Computed Binding of Nanobody Mutants to a DUF6966 Domain Protein

The target is a DUF6966 domain-containing protein from Gammaproteobacteria, possibly one domain of the full sequence: MNRYESAVLILEEMATLLDMAGIQGWAESLRRVGSYNESEASVLYNTVLGMYGGSGSLSDIVLYHNGELLKEENNKFDELRSKLYLLCR

The binder is a nanobody of 124 residues, and this was the first baseline: QVKLEESGGGSVQTGGSLRLTCAASGRPLSDYVVGWFRQAPGKEREFVSGIIRSGRKAGYADSVKGRFTISRDNAKNTVDLQMNSLKPEDTAIYYCAANRELILSDEPEEYDYWGQGTQVTVSS

Predicted complex (target, then binder):
Amino acid sequence: MNRYESAVLILEEMATLLDMAGIQGWAESLRRVGSYNESEASVLYNTVLGMYGGSGSLSDIVLYHNGELLKEENNKFDELRSKLYLLCR
Amino acid sequence: QVKLEESGGGSVQTGGSLRLTCAASGRPLSDYVVGWFRQAPGKEREFVSGIIRSGRKAGYADSVKGRFTISRDNAKNTVDLQMNSLKPEDTAIYYCAANRELILSDEPEEYDYWGQGTQVTVSS
């Protein structure tokens, strides 16, 4: 698999975790970016990088369900978030 | 923990089709990213296709895109590889592999569980 394909797969896995946590606005945003085709890969990478940062960004997300921290899901999300950044940078 | 077993291999002529099945026991495959790899004589094991845990997205090697389709059936605890328009260069032992990690990978070293393999032979 190439860089673009890996990024698209990671975006979908992250969106699935966001759905489980009820963070549907972010899930939709990641799936929208994941719908770029391979000829648009540079736009995909730059759009994803713009989602990382400070308060309110993708970097700031923590997964809860009914007020309870989703420990295992957060560990998975943290790993995916780090790998996605490295792929897109 | 998860045990994988491939089936559906065999001999076919060029242009033929085969459907491989990776059946799992011990654990639900829905917890795993699943990949198909193949190894021809004298070559290294190479990625063929893989499917993420949700089943919403799949990856393919360039050499098989448009000819092979991966799918999962969580009720049967299986992952299938439909192989169409087979060519002699598709001749290999095909392995399914699983990883609890969320990232689909084309690197065999990242998979923790492996089946025993099934032979696919495509004649001219």

Both chains are numbered sequentially from their first residue, so the nanobody numbers do not follow an antibody scheme. Structures and binding outcomes alike are model predictions here, and experiments might show something different.

The site on the target is mostly helical. One stretch runs from E5 to M20, and beside it lie R31, G34 and S35 and a later helix carrying E72, E73, K76 and L80. The loop residues M1 and N2 complete the surface. It is a mixed site: V8, L9, I10, L17 and L80 offer greasy surface, while E5, E12, E13, E72 and E73 make much of the rest acidic.

In the starting model, CDR2 of the nanobody lay along the first helix. I52 and K57 rested against L9 and E12, and R56 formed a salt bridge with E12. From CDR3, L104 covered M1 and L9, I103 reached I10, L80 and K83, L102 lay on K76, and R100 paired with E72. The framework added F47 against M1 and a salt bridge from K65 to E5.

1. The first mutation was L104Q, in CDR3. L104 was in contact with the target's M1 and L9, both hydrophobic. L104Q was predicted to be unfavorable for binding, so the baseline stayed as it was. The model could not place Q104 with confidence. A likely reason is polarity: glutamine's amide is a poor match for a greasy patch that leucine had covered.

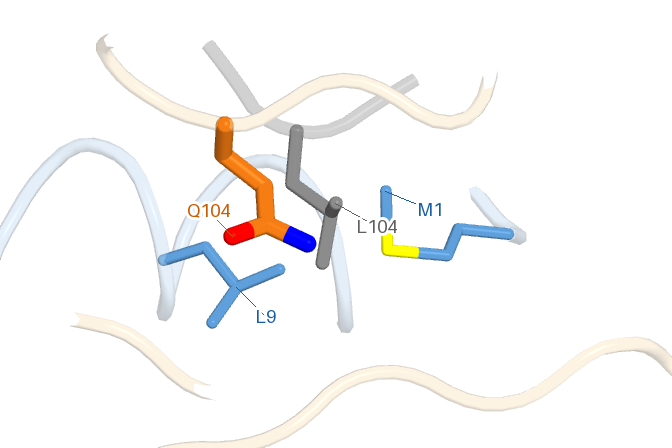
Close-up of L104Q, with the old side chain in gray, the new one in orange and the target's M1 and L9 in blue. Only one of the repeated predictions is pictured each time, with dashes for its possible hydrogen bonds; a bond that most other predictions lack is treated as absent in the text.

2. G59R changed the end of CDR2. G59 has no side chain and made only slight contact with the target's M1. Once G59R was made, the interaction with the target was predicted to be undermined, and the mutation was dropped. R59 had no reliably modelled position, so the contacts do not explain the result. The sheer size of arginine, at a spot where glycine had sat close to the target, may be the cause.

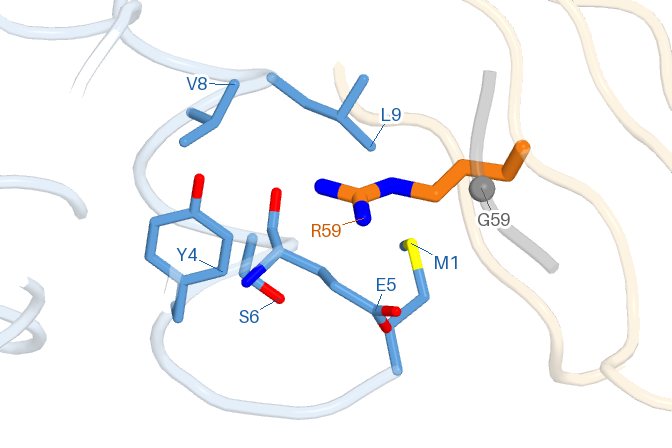
Close-up of G59R, with the target's M1, Y4, E5, S6, V8 and L9.

3. S105A removed a hydroxyl from CDR3. S105 sat at the edge of the interface, in marginal contact with the target's M1. By prediction, S105A likely leaves complex formation about unaffected, and the baseline was kept. A105 had the same marginal contact with M1. The serine hydroxyl had no modelled partner on the target, which fits with its loss costing little.

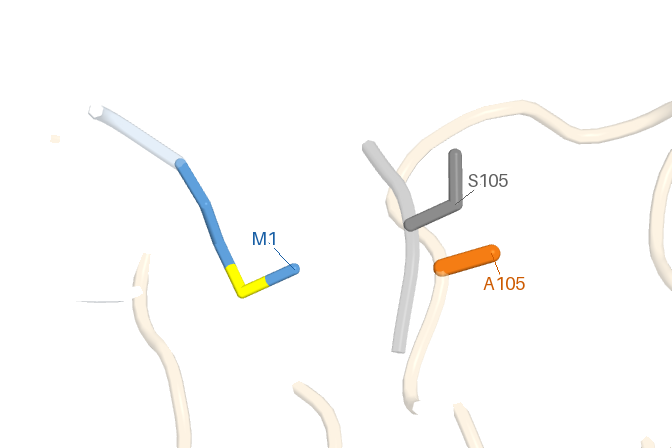
Close-up of S105A, with the target's M1.

4. R56E reversed a charge in CDR2. R56 lay against the target's E12 and formed a salt bridge with it, though it also sat near R31, which carries the same charge. Affinity for the target after R56E was predicted to be reduced, and R56 was retained. E56 could not be placed with confidence. The mutation gives up the salt bridge and brings a negative charge to a glutamate; the nearby R31 evidently did not make up for that in the model.

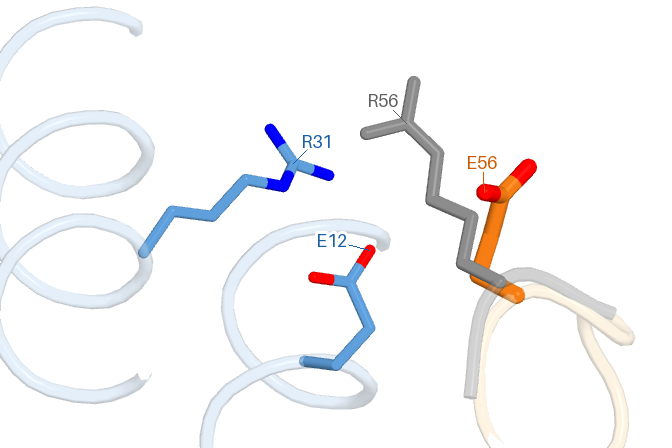
Close-up of R56E, with the target's E12 and R31.

5. I103L exchanged one aliphatic CDR3 side chain for another of the same size. I103 touched the target's I10, L80 and K83. Regarding the target, the I103L mutant was predicted to be about as good a binder as the baseline, which did not change. L103 met the same three residues. Both side chains are hydrophobic and equally large, which probably explains the similar result.

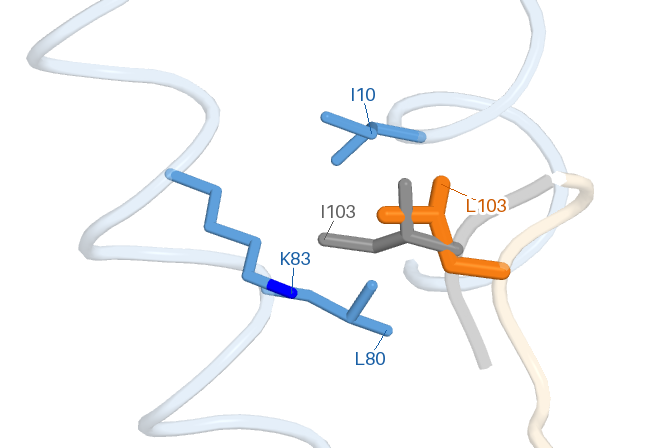
Close-up of I103L, with the target's I10, L80 and K83.

6. I52L made a similar exchange in CDR2. I52 was in contact with the target's L9, E12 and E13. The I52L mutant was predicted to bind the target about as strongly as the baseline, and I52 was kept. L52 still touched L9 and E12 but no longer E13, and the neighboring K57 lost its contact with L9. These losses had no clear effect, perhaps because the hydrophobic character at position 52 was unchanged.

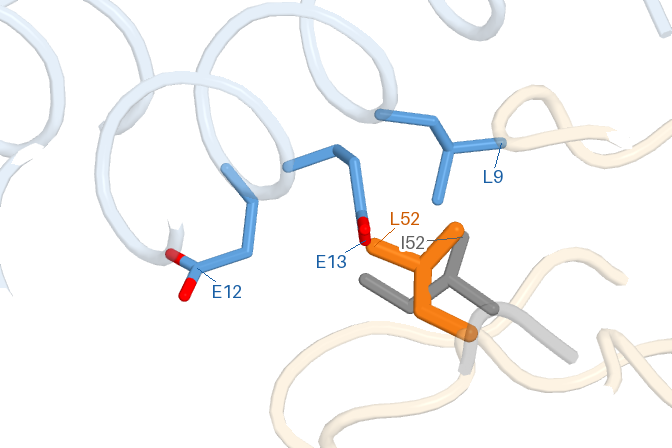
Close-up of I52L, with the target's L9, E12 and E13.

7. This mutant combined two CDR2 mutations, R53G and R56Y. R53 sat near the target's K76, a like charge, while R56 held its salt bridge with E12 close to R31. Together, R53G and R56Y were predicted to be unfavorable for binding, and neither was carried forward. Neither new side chain had a dependable position. Losing the positive charge that paired with E12 is a plausible reason, but the two mutations cannot be separated here.

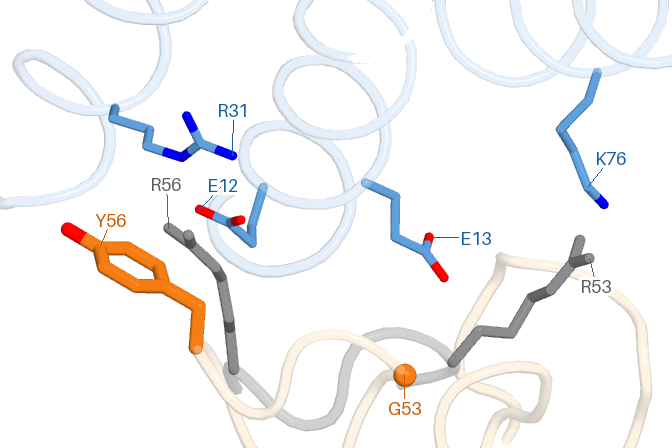
Close-up of R56Y and R53G, with the target's E12, E13, R31 and K76.

8. K57F in CDR2 was made together with L102S in CDR3. K57 lay against the target's V8, L9 and E12, and L102 against K76. Once both were made, the interaction with the target was predicted to be undermined, so the baseline remained. The model was unsure of both new side chains. The pair took a positive charge from beside E12 and a hydrophobic group from beside K76; either loss could matter, and this mutant does not show which.

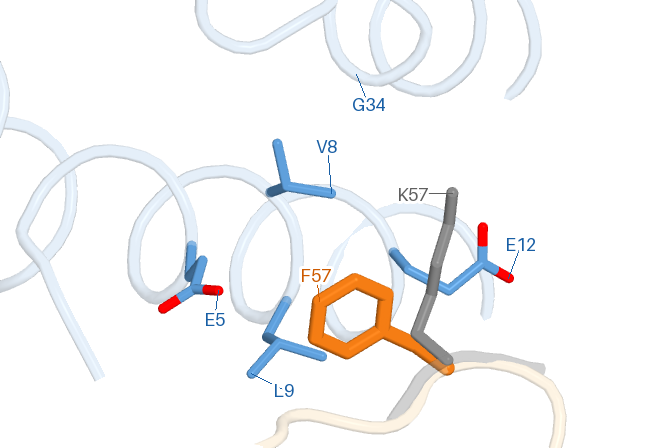
Close-up of K57F, with the mutant laid onto the earlier design's pose and the target's E5, V8, L9, E12 and G34.

9. L104V returned to the CDR3 position that covers the target's M1 and L9, shortening the leucine there to valine. By prediction, L104V likely favors complex formation, and by a large margin; it became part of the new baseline. V104 kept both contacts. Elsewhere, the backbone of Y60 gained a hydrogen bond to E5, and L102 came to rest against E13. A smaller side chain that is still hydrophobic may simply fit better here, though the contacts do not account for so large a gain.

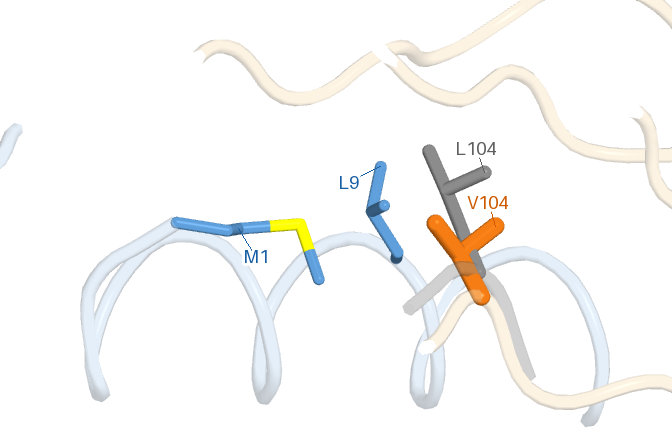
Close-up of L104V, with the target's M1 and L9.

10. A58W in CDR2 was paired with L102Q in CDR3. In the new baseline A58 made slight contact with the target's E5 and L9, while L102 lay against E13, L17, K76 and L80. Affinity for the target after A58W and L102Q was predicted to be much reduced, and both were dropped. Neither new side chain was placed with confidence. Tryptophan is very large for a spot held by alanine, and glutamine is polar where leucine met L17 and L80; the shares of the two are unknown.

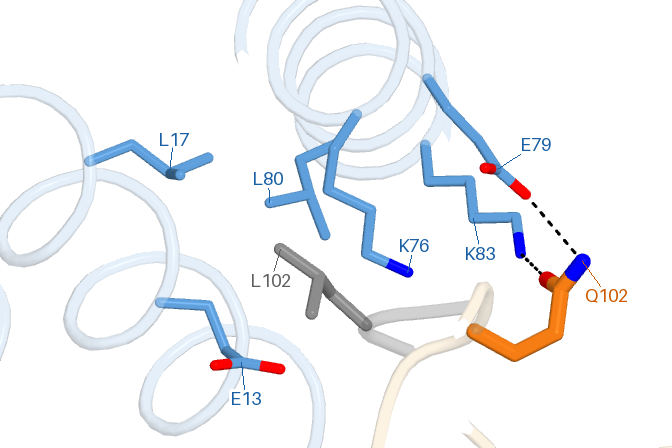
Close-up of L102Q, with the target's E13, L17, K76, E79, L80 and K83.

11. L102G tested position 102 alone, removing the side chain that touched the target's E13, L17, K76 and L80. Regarding the target, the L102G mutant was predicted to be a worse binder than the baseline, which kept its leucine. G102 had only slight contact with E13 and E79. Backbone hydrogen bonds from R53 to E13 and from Y60 to E5 also disappeared, as did K57's contact with L9. The loss of hydrophobic surface is the simplest explanation.

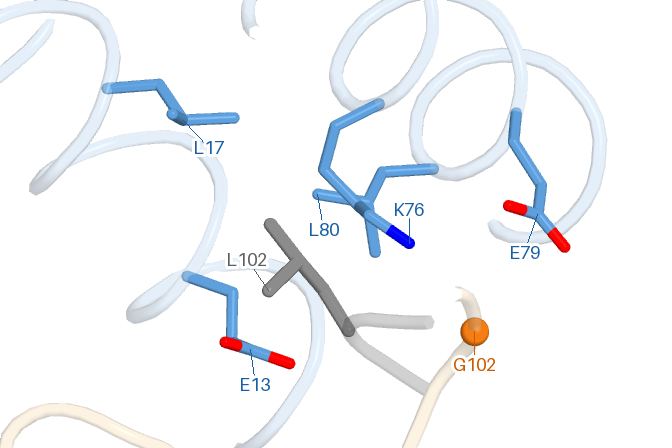
Close-up of L102G, with the target's E13, L17, K76, E79 and L80.

12. I52T put a smaller, partly polar residue in CDR2, where I52 touched the target's L9, E12 and E13. The I52T mutant was predicted to bind the target more strongly than the baseline, and T52 was carried forward. T52 touched the same three residues. S54 gained a hydrogen bond to E12, and the K57 side chain gained one to the backbone of G34, while K57 lost L9 and L102 lost L80. Threonine's mixed character probably suits a spot between one leucine and two glutamates.

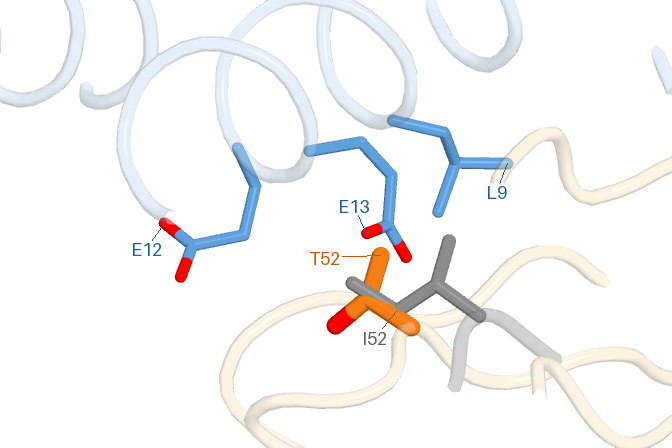
Close-up of I52T, with the target's L9, E12 and E13.

13. S54G removed the CDR2 side chain that hydrogen-bonded to the target's E12 in the new baseline. S54G was predicted to be unfavorable for binding, and the serine stayed. G54 had no lasting contact with the target, and the backbone hydrogen bond from R53 to E13 was lost as well. Glycine has no side chain with which to replace the bond to E12, which is the likely reason.

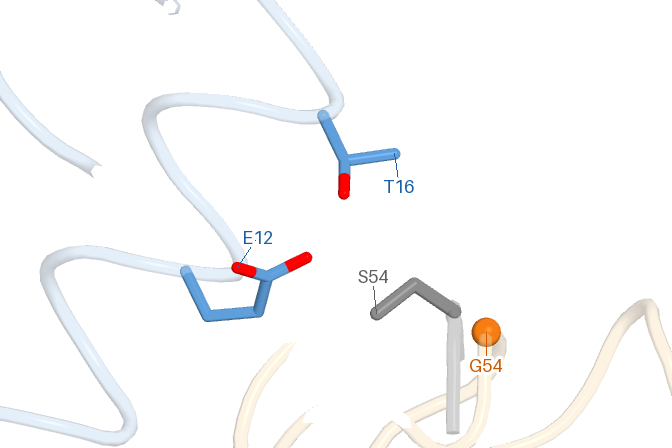
Close-up of S54G, with the target's E12 and T16.

14. R56Y and K57N changed two neighbors in CDR2. R56 contacted the target's E12 and R31 and held the salt bridge with E12; K57 lay against V8 and E12, with its side chain hydrogen-bonded to the backbone of G34. Once both were made, the interaction with the target was predicted to be severely undermined, and the baseline was kept. Y56 still touched E12, N57 formed hydrogen bonds to E12 through both backbone and side chain, and T52 gained one too. The loss of two positive charges facing an acidic helix probably outweighed these gains.

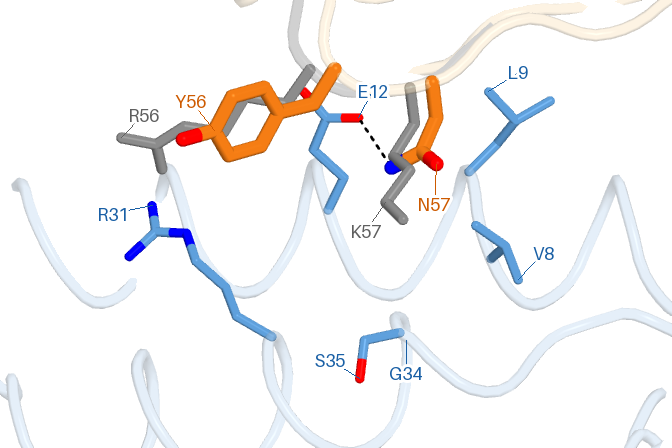
Close-up of K57N and R56Y, with the target's V8, L9, E12, R31, G34 and S35.

15. L102G was made again, now together with I103V beside it in CDR3. L102 lay against the target's L17 and K76, and I103 against L80 and K83. By prediction, L102G with I103V likely favors complex formation, and the pair joined the baseline. G102 kept only slight contact with E13, while V103 touched L9, I10, E13 and L80. Perhaps the smaller pair let position 103 settle deeper among hydrophobic residues. L102G alone had been unfavorable on an earlier baseline, and I103V was never tried alone, so the gain belongs to the combination.

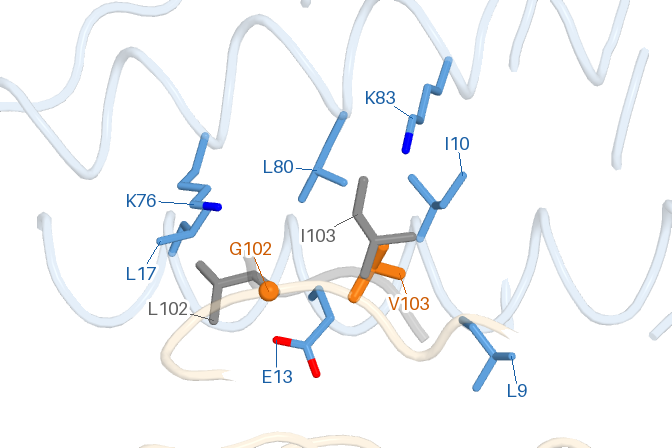
Close-up of I103V and L102G, with the target's L9, I10, E13, L17, K76, L80 and K83.

16. E101S replaced an acidic CDR3 residue. E101 sat near the target's E72 and E73, which carry the same charge. Affinity for the target after E101S was predicted to be about unchanged, and E101 remained. The backbone of S101 formed a hydrogen bond to K76. Relief from like charges might have been expected to help, yet neither that nor the new bond produced a clear gain.

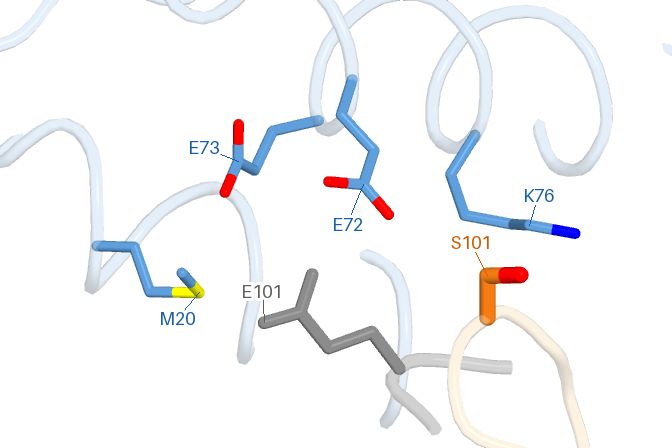
Close-up of E101S, with the target's M20, E72, E73 and K76.

17. D106N neutralized a charge near the end of CDR3. The D106 side chain hydrogen-bonded to the backbone of the target's M1 and also lay against that residue. Regarding the target, the D106N mutant was predicted to be about as good a binder as the baseline, which was left unchanged. N106 kept the hydrogen bond but lost the broader contact with M1. The bond apparently does not depend on a negative charge.

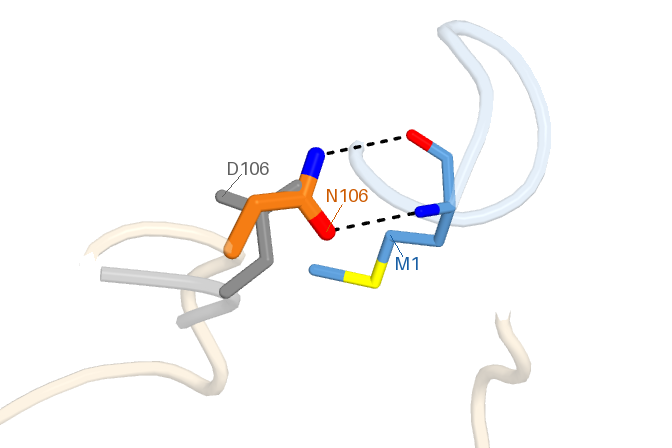
Close-up of D106N, with the target's M1.

The best design overall was therefore the baseline reached with the fifteenth mutant, which carries I52T, L102G, I103V and L104V and is predicted to bind far better than the start: QVKLEESGGGSVQTGGSLRLTCAASGRPLSDYVVGWFRQAPGKEREFVSGITRSGRKAGYADSVKGRFTISRDNAKNTVDLQMNSLKPEDTAIYYCAANREGVVSDEPEEYDYWGQGTQVTVSS

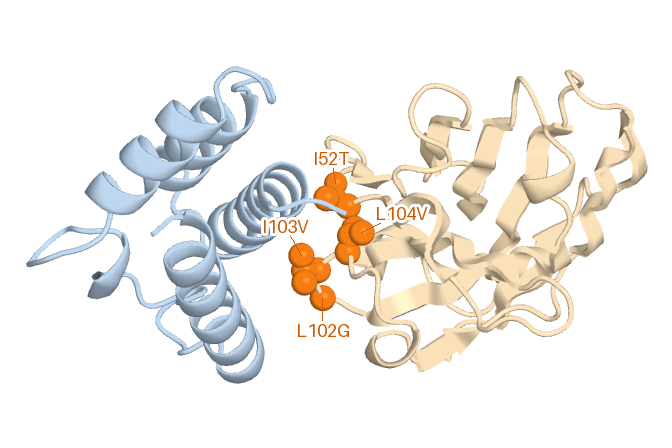
The whole final complex, with the target in pale blue, the binder in pale orange and the side chains that differ from the start as orange spheres.

What this target wants from a binder, as far as the predictions go, is small hydrophobic side chains over its greasy patches and positive or hydrogen-bonding groups along its acidic helix. At position 104, facing M1 and L9, they favor valine over leucine and disfavor glutamine. Position 103 should stay aliphatic: isoleucine and leucine were about equal, and valine did well in combination with G102. Position 102 depends on its surroundings, since glycine was unfavorable alone and favorable beside V103. Serine and glutamine there were tried only in losing pairs.

In CDR2, the predictions favor threonine at 52, with isoleucine and leucine about equal behind it, and serine at 54 for its hydrogen bond to E12. Arginine suits position 56, where it pairs with E12; glutamate was unfavorable, and tyrosine appeared only in losing pairs. Lysine at 57 looks worth keeping, though its replacements were never tested alone. Bulk is best avoided at 59, and perhaps at 58, where tryptophan came with a second mutation.

Some positions are more tolerant. Serine or alanine at 105, glutamate or serine at 101, and aspartate or asparagine at 106 were all predicted to be about equivalent. F47 against M1, the backbone of Y60 bonded to E5 and the salt bridge from K65 to E5 also belong to the final interface, but none of these residues was mutated, so their importance is inferred from contacts alone.